# Side-chain replacements in a minibinder against a DUF4178 protein

The target was a DUF4178 domain-containing protein from Bacillota.

Target sequence: MREMIRNRNSITEYGLHDSRIKKITLADDHLVFTVDKVFHYSKSGEEQGFEAEVIFTRCHLEDCWVLVYDGVLSEEKFSGQRIAMQDFIQQYNHQEFEIITELHNGYSTFFVGWLWKNKIPVSAQVEIFNFGEMIIRIGQQFF

Starting minibinder sequence: QFKFAGIYVVRVPSLEAGLEVLREFHFRTRAARQALAEADPDDPAVRDYKNVERQLEDAIADARRQIRAQ

The predicted pose of the binder on its target:
């Protein structure tokens, strides 16, 4: 496996749109997302998929949150739960998170998409702030 | 991938799609801040979300400028 730094202040050829987060673990100060795949996009738009982990270094769980919405996304008011990452890991370790939108602003990464609770999708978003890097560990190519 | 005033939106097909992502995320962030402020206006998270809202407002303005320039 090789590692690459995803510089959150630049454009990249790698993305997580349509990836699924399978497992979230903390190893020392590294928050590790096991995903089903990462995508590489050529300049012509050709897509390749790889086994991957996404790692946020110097990451503290108290700086990370998951918002889970009450079924119906309200246009006027938030209705749901703002869950600390430690509690989310404990409660949802067997649930997949489908990433639809990936945004970055330097020190933060946001994944917006669907939390699959027993085959029922619920709107949710993952909010990661860390003092270190975002690293993608890239494994075997699927396609 | 598009950059909008310090925010990167990964894998959208157009500037217009990027703008819509920013608008939706801004709405989500504002709604979350309002709910937090109702529960505890002194929660530090209220200020954190307000800062993200400001960054998104700048990004939305930048996206609109880029769309006009294309």
């Amino acid at each position: 496996m090789r590692e690459m730094i995803r510089n959150r202040n630049s454009i990249t050829e790698y993305g997580l749109h349509d990836s699924r987060i399978k497992k979230i673990t903390l190893a020392d100060d590294h928050l590790v997302f096991t995903v089903d795949k990462v995508f590489h996009y050529s300049k012509s738009g050709e897509e390749q998929g790889f086994e991957a982990e996404v790692i946020f270094t110097r990451c503290h769980l108290e700086d990370c949150w998951v918002l889970v919405y009450d079924g119906v996304l309200s246009e006027e008011k938030f209705s749901g739960q703002r869950i600390a990452m430690q509690d989310f890991i404990q409660q949802y370790n067997h649930q997949e998170f489908e990433i639809i939108t990936e945004l970055h602003n330097g020190y933060s990464t946001f994944f917006v998409g669907w939390l699959w609770k027993n085959k029922i999708p619920v709107s949710a978003q993952v909010e990661i702030f860390n003092f270190g890097e975002m690293i993608i560990r890239i494994g075997q190519q699927f396609f | 991938q598009f950059k909008f005033a310090g925010i990167y939106v990964v894998r959208v097909p157009s500037l217009e799609a990027g703008l819509e992502v920013l608008r939706e995320f801004h709405f989500r962030t504002r709604a979350a801040r309002q709910a937090l402020a109702e529960a505890d206006p002194d929660d530090p998270a209220v200020r954190d979300y307000k800062n993200v809202e400001r960054q998104l407002e700048d990004a939305i303005a930048d996206a609109r400028r880029q769309i006009r320039a294309q």

Every structure and every shift in binding described here came from computation, with nothing measured at the bench.

## 1. Phe27 to Pro

We began in the binder's first helix, with Phe27 to Pro. The phenylalanine had rested against Glu75 and Glu76 in a loop of the target.

Predicted binding was far weaker, and the mutant could not be placed reliably on the target. Proline lacks the amide hydrogen that a helix relies on, so it probably distorted the backbone as well as removing the ring. The starting sequence remained our working design, the best so far.

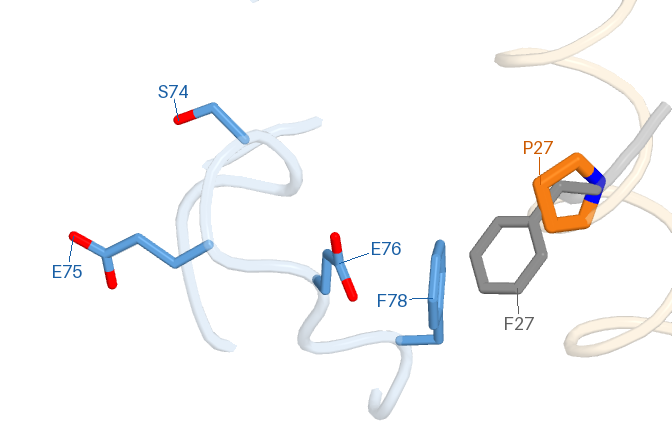
Phe27 to Pro beside target Glu75 and Glu76, with the old side chain in gray, the new one in orange and target residues in blue. Each close-up shows one of several predicted models, with close polar atoms joined by dashes; the discussion ignores those that don't recur across predictions.

## 2. Ala31 to Leu

One turn along the same helix came Ala31 to Leu. The alanine's methyl group had touched the target's Phe78.

Predicted binding stayed about the same. Leucine reached target Glu76 and Lys77 as well as Phe78, but the binder's Phe27 lost its contact with Glu76. The gain and the loss may have cancelled, and we kept alanine.

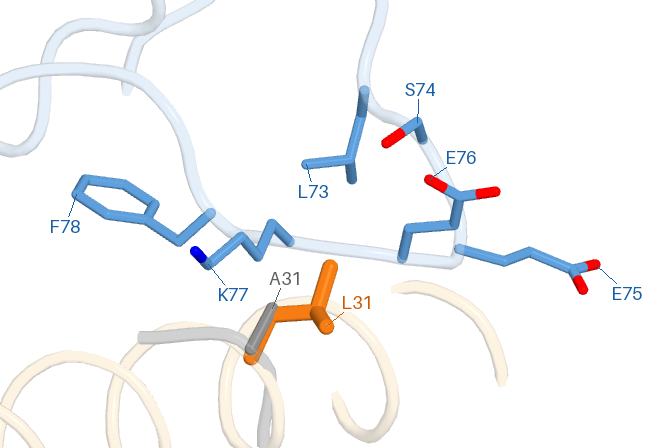
Ala31 to Leu beside the target stretch from Leu73 to Phe78.

## 3. Asp48 to Phe

Over in the binder's second helix, Asp48 to Phe replaced an acidic side chain that had made no consistent contact with the target.

This mutant was predicted to bind more strongly. The new ring lay against Phe110 on a target strand, and the binder's Phe25 picked up target Leu103. An aromatic group probably suited this nonpolar surface better than a carboxylate, which is costly to take out of water. Phe48 entered the working design.

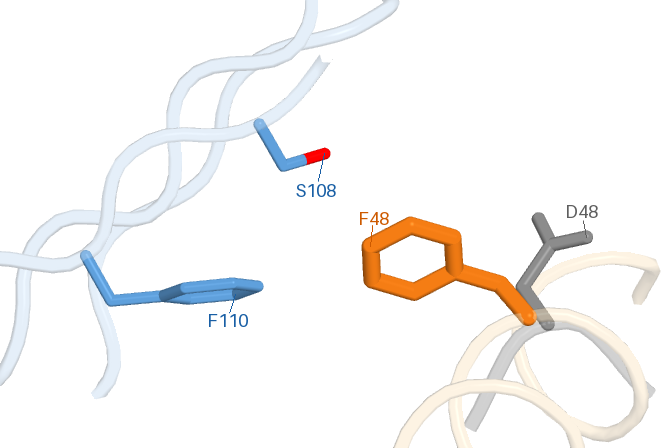
Asp48 to Phe with target Ser108 and Phe110.

## 4. Phe25 to Ser

Back in the first helix, we had Phe25 to Ser. This ring had spanned Leu103, Phe110 and Val112 on the target's strands.

The result was much weaker predicted binding, with no dependable model of the complex. A small, polar serine presumably could not cover the hydrophobic patch beneath the ring. Phe25 stayed.

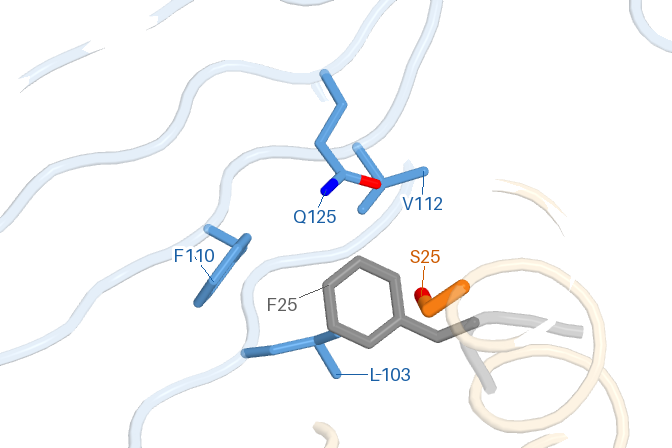
Phe25 to Ser with target Leu103, Phe110, Val112 and Gln125.

## 5. Arg28 to Val

Arg28 to Val also fell in the first helix. The arginine had lain along the target's Leu73 and Val112 and formed a hydrogen bond to its Ser123.

Predicted binding weakened sharply. Valine touched target Tyr69 and Leu73, and binder Phe25 gained target Gln125, but the hydrogen bond vanished, as did the contact between binder Ala35 and target Phe78. Arginine's reach and polar tip seemed to matter, and we retained it.

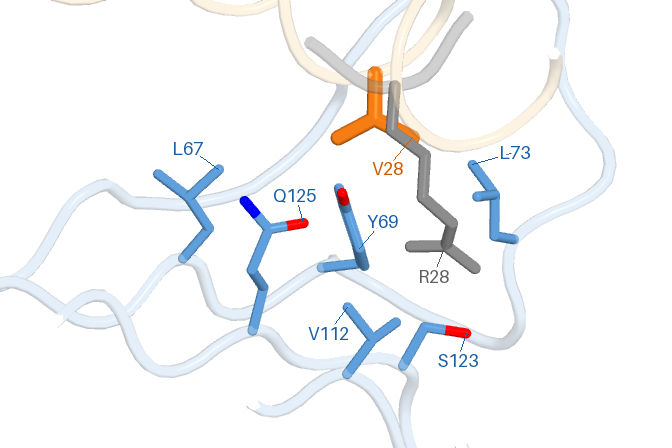
Arg28 to Val among target Tyr69, Leu73, Val112 and Ser123.

## 6. Phe25 to Leu

With Phe25 to Leu, an aliphatic side chain took the place of the ring that had covered target Leu103, Phe110 and Val112.

Binding was predicted to be far weaker, and no trustworthy bound arrangement emerged. Hydrophobic character alone was apparently insufficient; the patch may have needed the size and flat face of phenylalanine. The working design was unchanged.

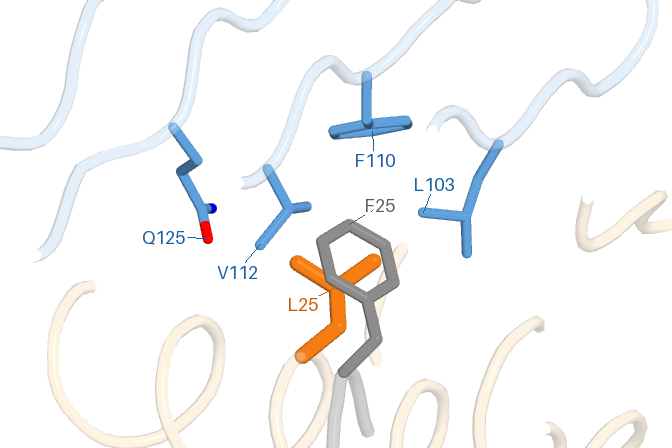
Phe25 to Leu beside target Leu103, Phe110 and Val112.

## 7. Phe48 to Val

Next came Phe48 to Val in the second helix, where the working design's ring had met target Phe110.

Here predicted binding was weaker. Valine made no lasting contact with the target, much like the original aspartate. That suggested that Phe48 had contributed through its reach, beyond simply removing a charge, although valine's lower preference for helices could also have counted. We held on to Phe48.

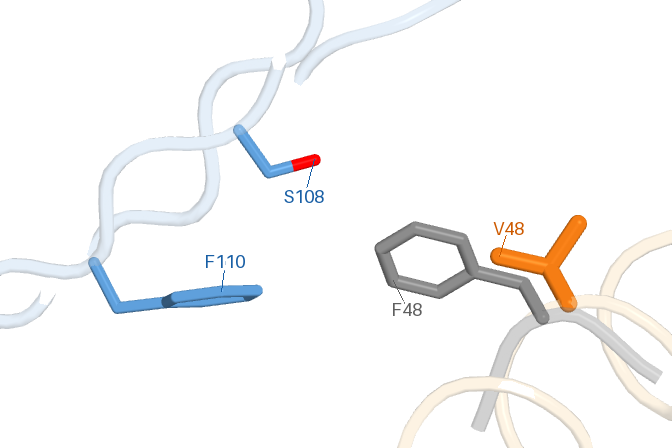
Phe48 to Val with target Ser108 and Phe110.

## 8. Arg11 to Val

Arg11 to Val took us to a binder loop. In the working design, the arginine had leaned on target His17 and Tyr41, with a hydrogen bond to that tyrosine and a salt bridge to target Glu47.

There was little change in predicted binding. Valine still touched His17 and Tyr41, though the polar interactions were gone. Those may have been worth little, as often happens where water competes for the same groups. With no clear gain, Arg11 stayed.

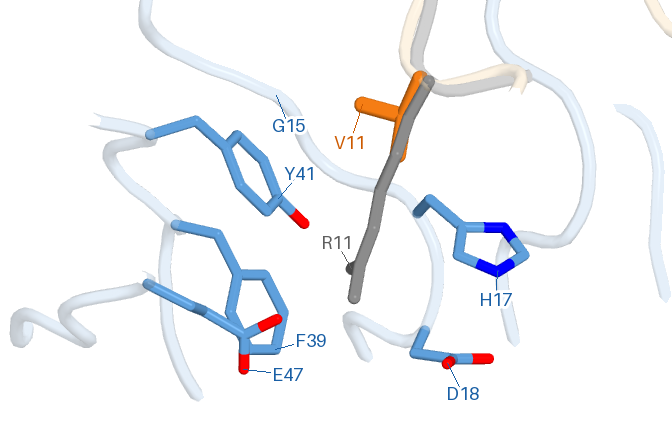
Arg11 to Val near target His17, Tyr41 and Glu47.

## 9. Phe25 to Gln

Phe25 to Gln put a flexible, amide-tipped side chain in the first helix, where the ring had contacted target Leu103, Phe110 and Val112.

Predicted binding became much weaker, and the binder's placement was too uncertain for us to read contacts. Serine, leucine and glutamine had now fared alike despite their different chemistry, which pointed to a need for the large aromatic ring. We carried Phe25 forward.

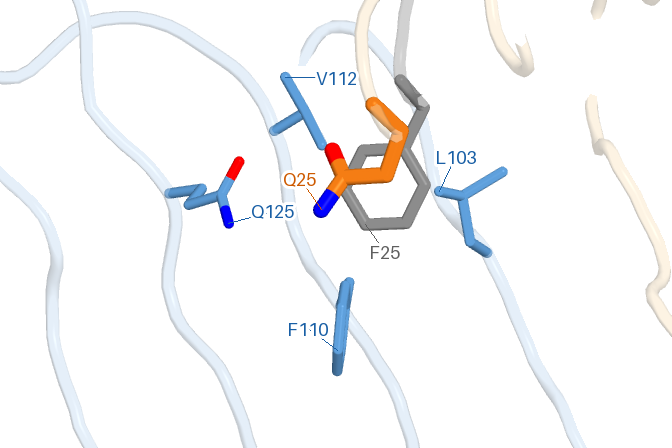
Phe25 to Gln with target Leu103, Phe110, Val112 and Gln125.

## 10. Arg28 to Leu

In Arg28 to Leu, a nonpolar residue well suited to helices replaced the arginine that had touched target Leu73 and Val112 and hydrogen-bonded to Ser123.

The prediction was for far weaker binding. Like valine, leucine settled against target Tyr69 and Leu73, while binder Phe25 gained target Gln125. Poor helix formation therefore looked a less likely explanation than the lost reach to Ser123 and Val112. Arg28 remained.

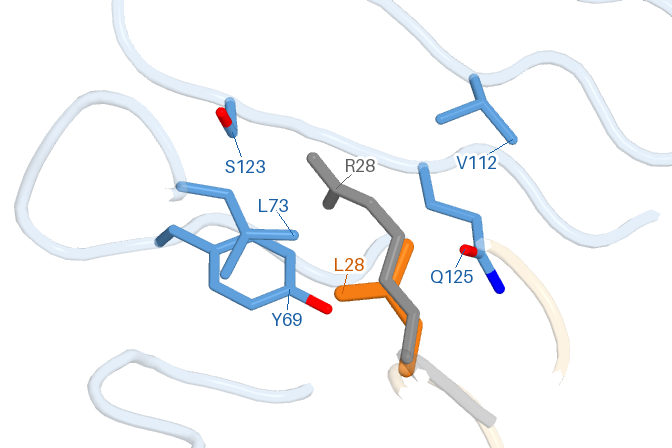
Arg28 to Leu among target Tyr69, Leu73, Val112 and Ser123.

## 11. Ala35 to Leu

Toward the end of the first helix came Ala35 to Leu. Like the binder's Ala31, this alanine had sat against target Phe78.

The replacement left predicted binding much weaker. Leucine still touched Phe78, while Tyr8, on a binder strand, lost target Arg8. Those contacts hardly explained so large an effect, though extra bulk at a close approach might have shifted the binder. We stayed with alanine.

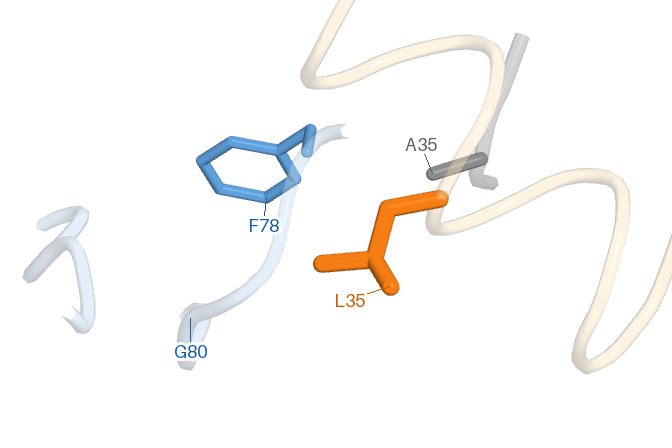
Ala35 to Leu beside target Phe78 and Gly80.

## 12. Arg28 to Lys

Arg28 to Lys exchanged one positive side chain for another. The arginine had contacted the target's Leu73 and Val112, along with Ser123 through a hydrogen bond.

Predicted binding was weaker, though less severely than with valine or leucine. Lysine touched target Tyr69 and Leu73 without bonding to Ser123, and binder Phe25 lost target Leu103. Length or charge may have supplied part of what arginine offered, but an amine apparently could not stand in for the guanidinium group. Arginine kept its place.

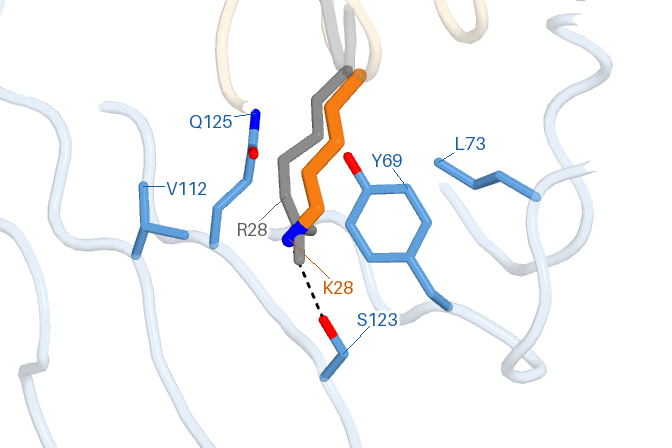
Arg28 to Lys with target Tyr69, Leu73, Val112 and Ser123.

## 13. Ala35 to Ile

Ala35 to Ile introduced a side chain that branches next to the backbone, where the first helix had met target Phe78 with a methyl group.

This mutant's predicted binding was far weaker. Isoleucine actually touched more of the target, adding Ser79 and Gly80 to Phe78. Taken with the leucine result, that suggested room for only a small residue, with the extra contacts reflecting crowding. The replacement was dropped.

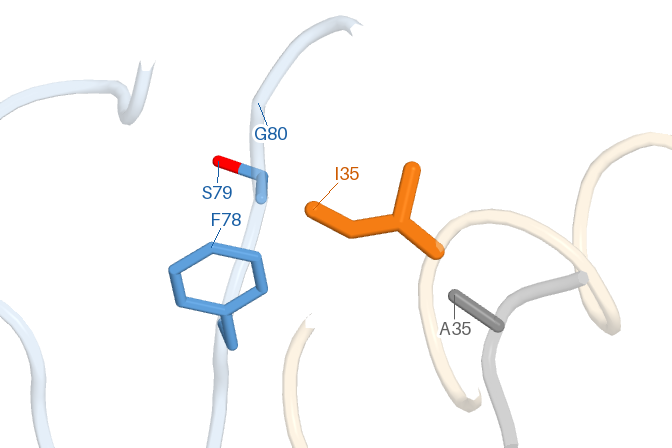
Ala35 to Ile beside target Phe78, Ser79 and Gly80.

## 14. Ala32 to Leu

A turn earlier in that helix came Ala32 to Leu. The alanine had only grazed the target's Leu67 and Phe78.

Predicted binding grew stronger. Leucine fitted against both residues and reached target Arg82. Elsewhere, binder Phe25 gained target Gln125, while binder Phe48 lost its contact with target Phe110. The likely benefit was the filling of a hydrophobic gap between a target strand and loop. Leu32 joined Phe48 in the working design.

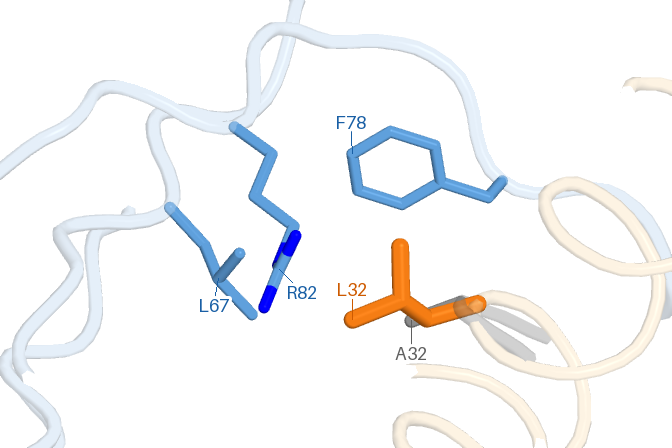
Ala32 to Leu with target Leu67, Phe78 and Arg82.

## 15. Val52 to Leu

Val52 to Leu lengthened a side chain in the second helix by one carbon. The valine had made only glancing contact with target Phe110.

The outcome was stronger predicted binding. Leucine rested against Phe110, the ring that binder Phe48 had stopped contacting. Its added reach probably closed a small gap, and its greater preference for helices may have helped. We carried Leu52 forward too.

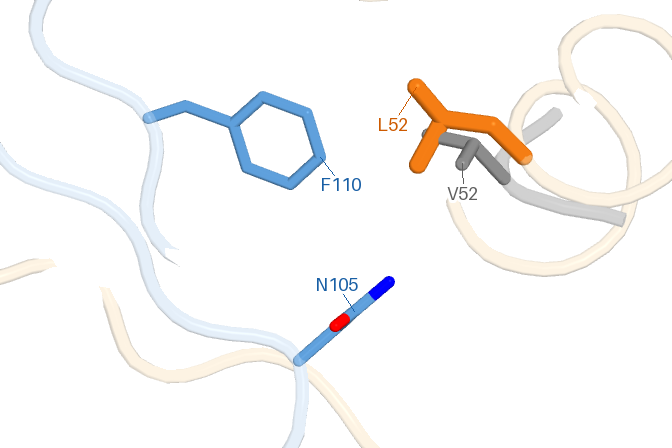
Val52 to Leu near target Asn105 and Phe110.

## 16. Arg28 to Leu

Arg28 to Leu came up again, now with Leu32 and Leu52 in the binder. In this setting, the arginine had touched target Leu73 and hydrogen-bonded to target Ser123.

Binding was predicted to be weaker, by a smaller margin than before. Leucine again met target Tyr69 and Leu73 and gave up the hydrogen bond. The added packing elsewhere may have cushioned the loss, but Arg28 was still preferred and stayed.

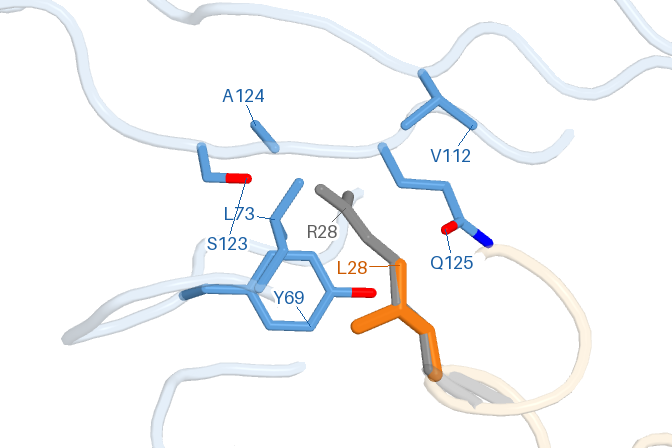
Arg28 to Leu beside target Tyr69, Leu73 and Ser123.

## 17. Leu32 to Lys

Leu32 to Lys placed a long, charged side chain in the first helix, where leucine had nestled against target Leu67 and Phe78.

Predicted binding weakened greatly. Lysine kept Phe78 but lost Leu67 and lay against target Arg82, while binder Phe27 lost target Glu76. A positive charge was probably unwelcome in a hydrophobic gap bordered by arginine. We kept Leu32.

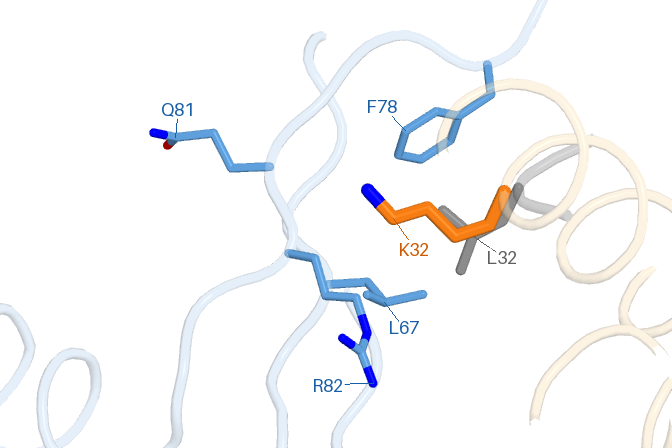
Leu32 to Lys among target Leu67, Phe78, Gln81 and Arg82.

## 18. Arg28 to Val

Arg28 to Val was also repeated in the updated working design, replacing the side chain that had rested on target Leu73 and bonded to target Ser123.

It gave weaker predicted binding, though the drop was milder than in its earlier setting. Valine contacted target Tyr69 and Leu73, and binder Ala35 again parted from target Phe78. Every replacement at this position had lost the Ser123 hydrogen bond, making that a plausible shared cause. Arg28 was retained.

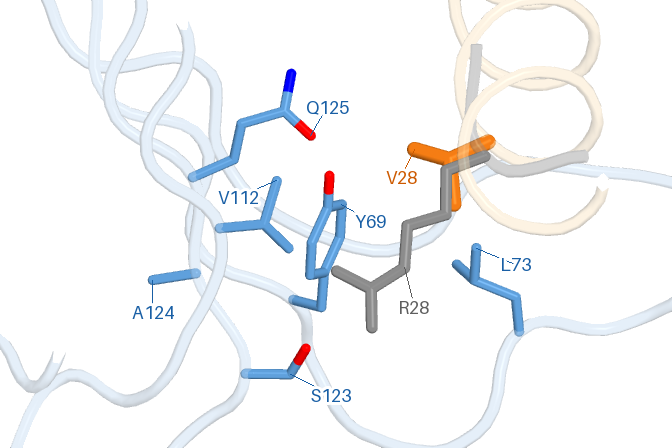
Arg28 to Val beside target Tyr69, Leu73 and Ser123.

## 19. Leu52 to Trp

Leu52 to Trp brought a broad indole ring to the second helix, where leucine had lain against target Phe110.

Predicted binding came out weaker. Tryptophan kept Phe110 and added target Asn105, and binder Val9 gained target Leu103, so the contacts alone did not explain the result. Perhaps the ring was too bulky to sit comfortably where valine had been too short. Leu52 stayed.

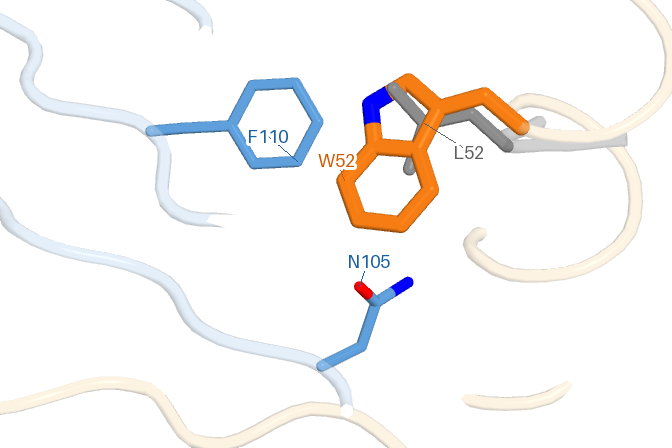
Leu52 to Trp with target Asn105 and Phe110.

## The final design and what the predictions favored

The best design of the series combined Ala32 to Leu, Asp48 to Phe and Val52 to Leu. Its predicted binding was far stronger than that of the starting sequence, and its interface was modelled with confidence.

Final minibinder sequence: QFKFAGIYVVRVPSLEAGLEVLREFHFRTRALRQALAEADPDDPAVRFYKNLERQLEDAIADARRQIRAQ

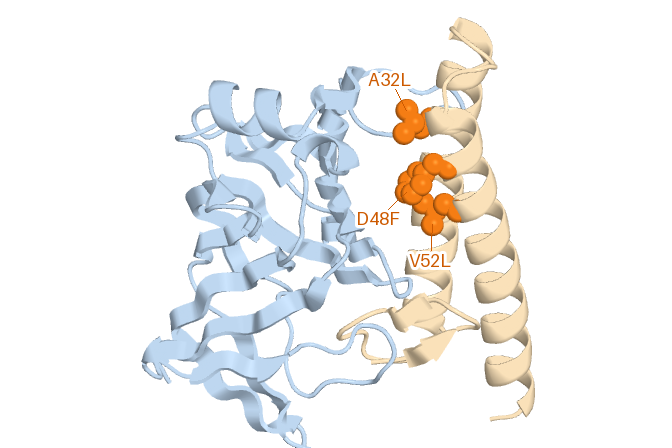
The whole final complex, with the target in pale blue, the binder in pale orange and the side chains that differ from the start as orange spheres.

So what did this target want from a binder? On the first helix, the predictions favored phenylalanine at position 25, over target Leu103, Phe110 and Val112, and arginine at 28, within hydrogen-bonding reach of target Ser123. Around target Phe78, they favored leucine at binder position 32 and a small alanine at 35, while 31 accepted either.

On the second helix, they favored a medium-sized leucine at 52, against target Phe110. Phenylalanine was preferred to aspartate or valine at 48, although it made no steady target contact in the final model, so its continued value was uncertain. Binder loop position 11 tolerated either arginine or valine.

Other contacts persisted without being tested. Binder Tyr8 and Val10 made backbone hydrogen bonds with target His104 and Glu102, binder Tyr49 bonded to target Arg82 and Glu127, and binder Gln55 bonded to target Asn105.

The predictions argued against proline at binder position 27, giving up the ring at 25 or the arginine at 28, lysine at 32, and extra bulk at 35 or beyond leucine at 52. Touching more of the target was no guarantee of stronger predicted binding: the favored side chains appeared to match both the size and the chemistry of the space they faced.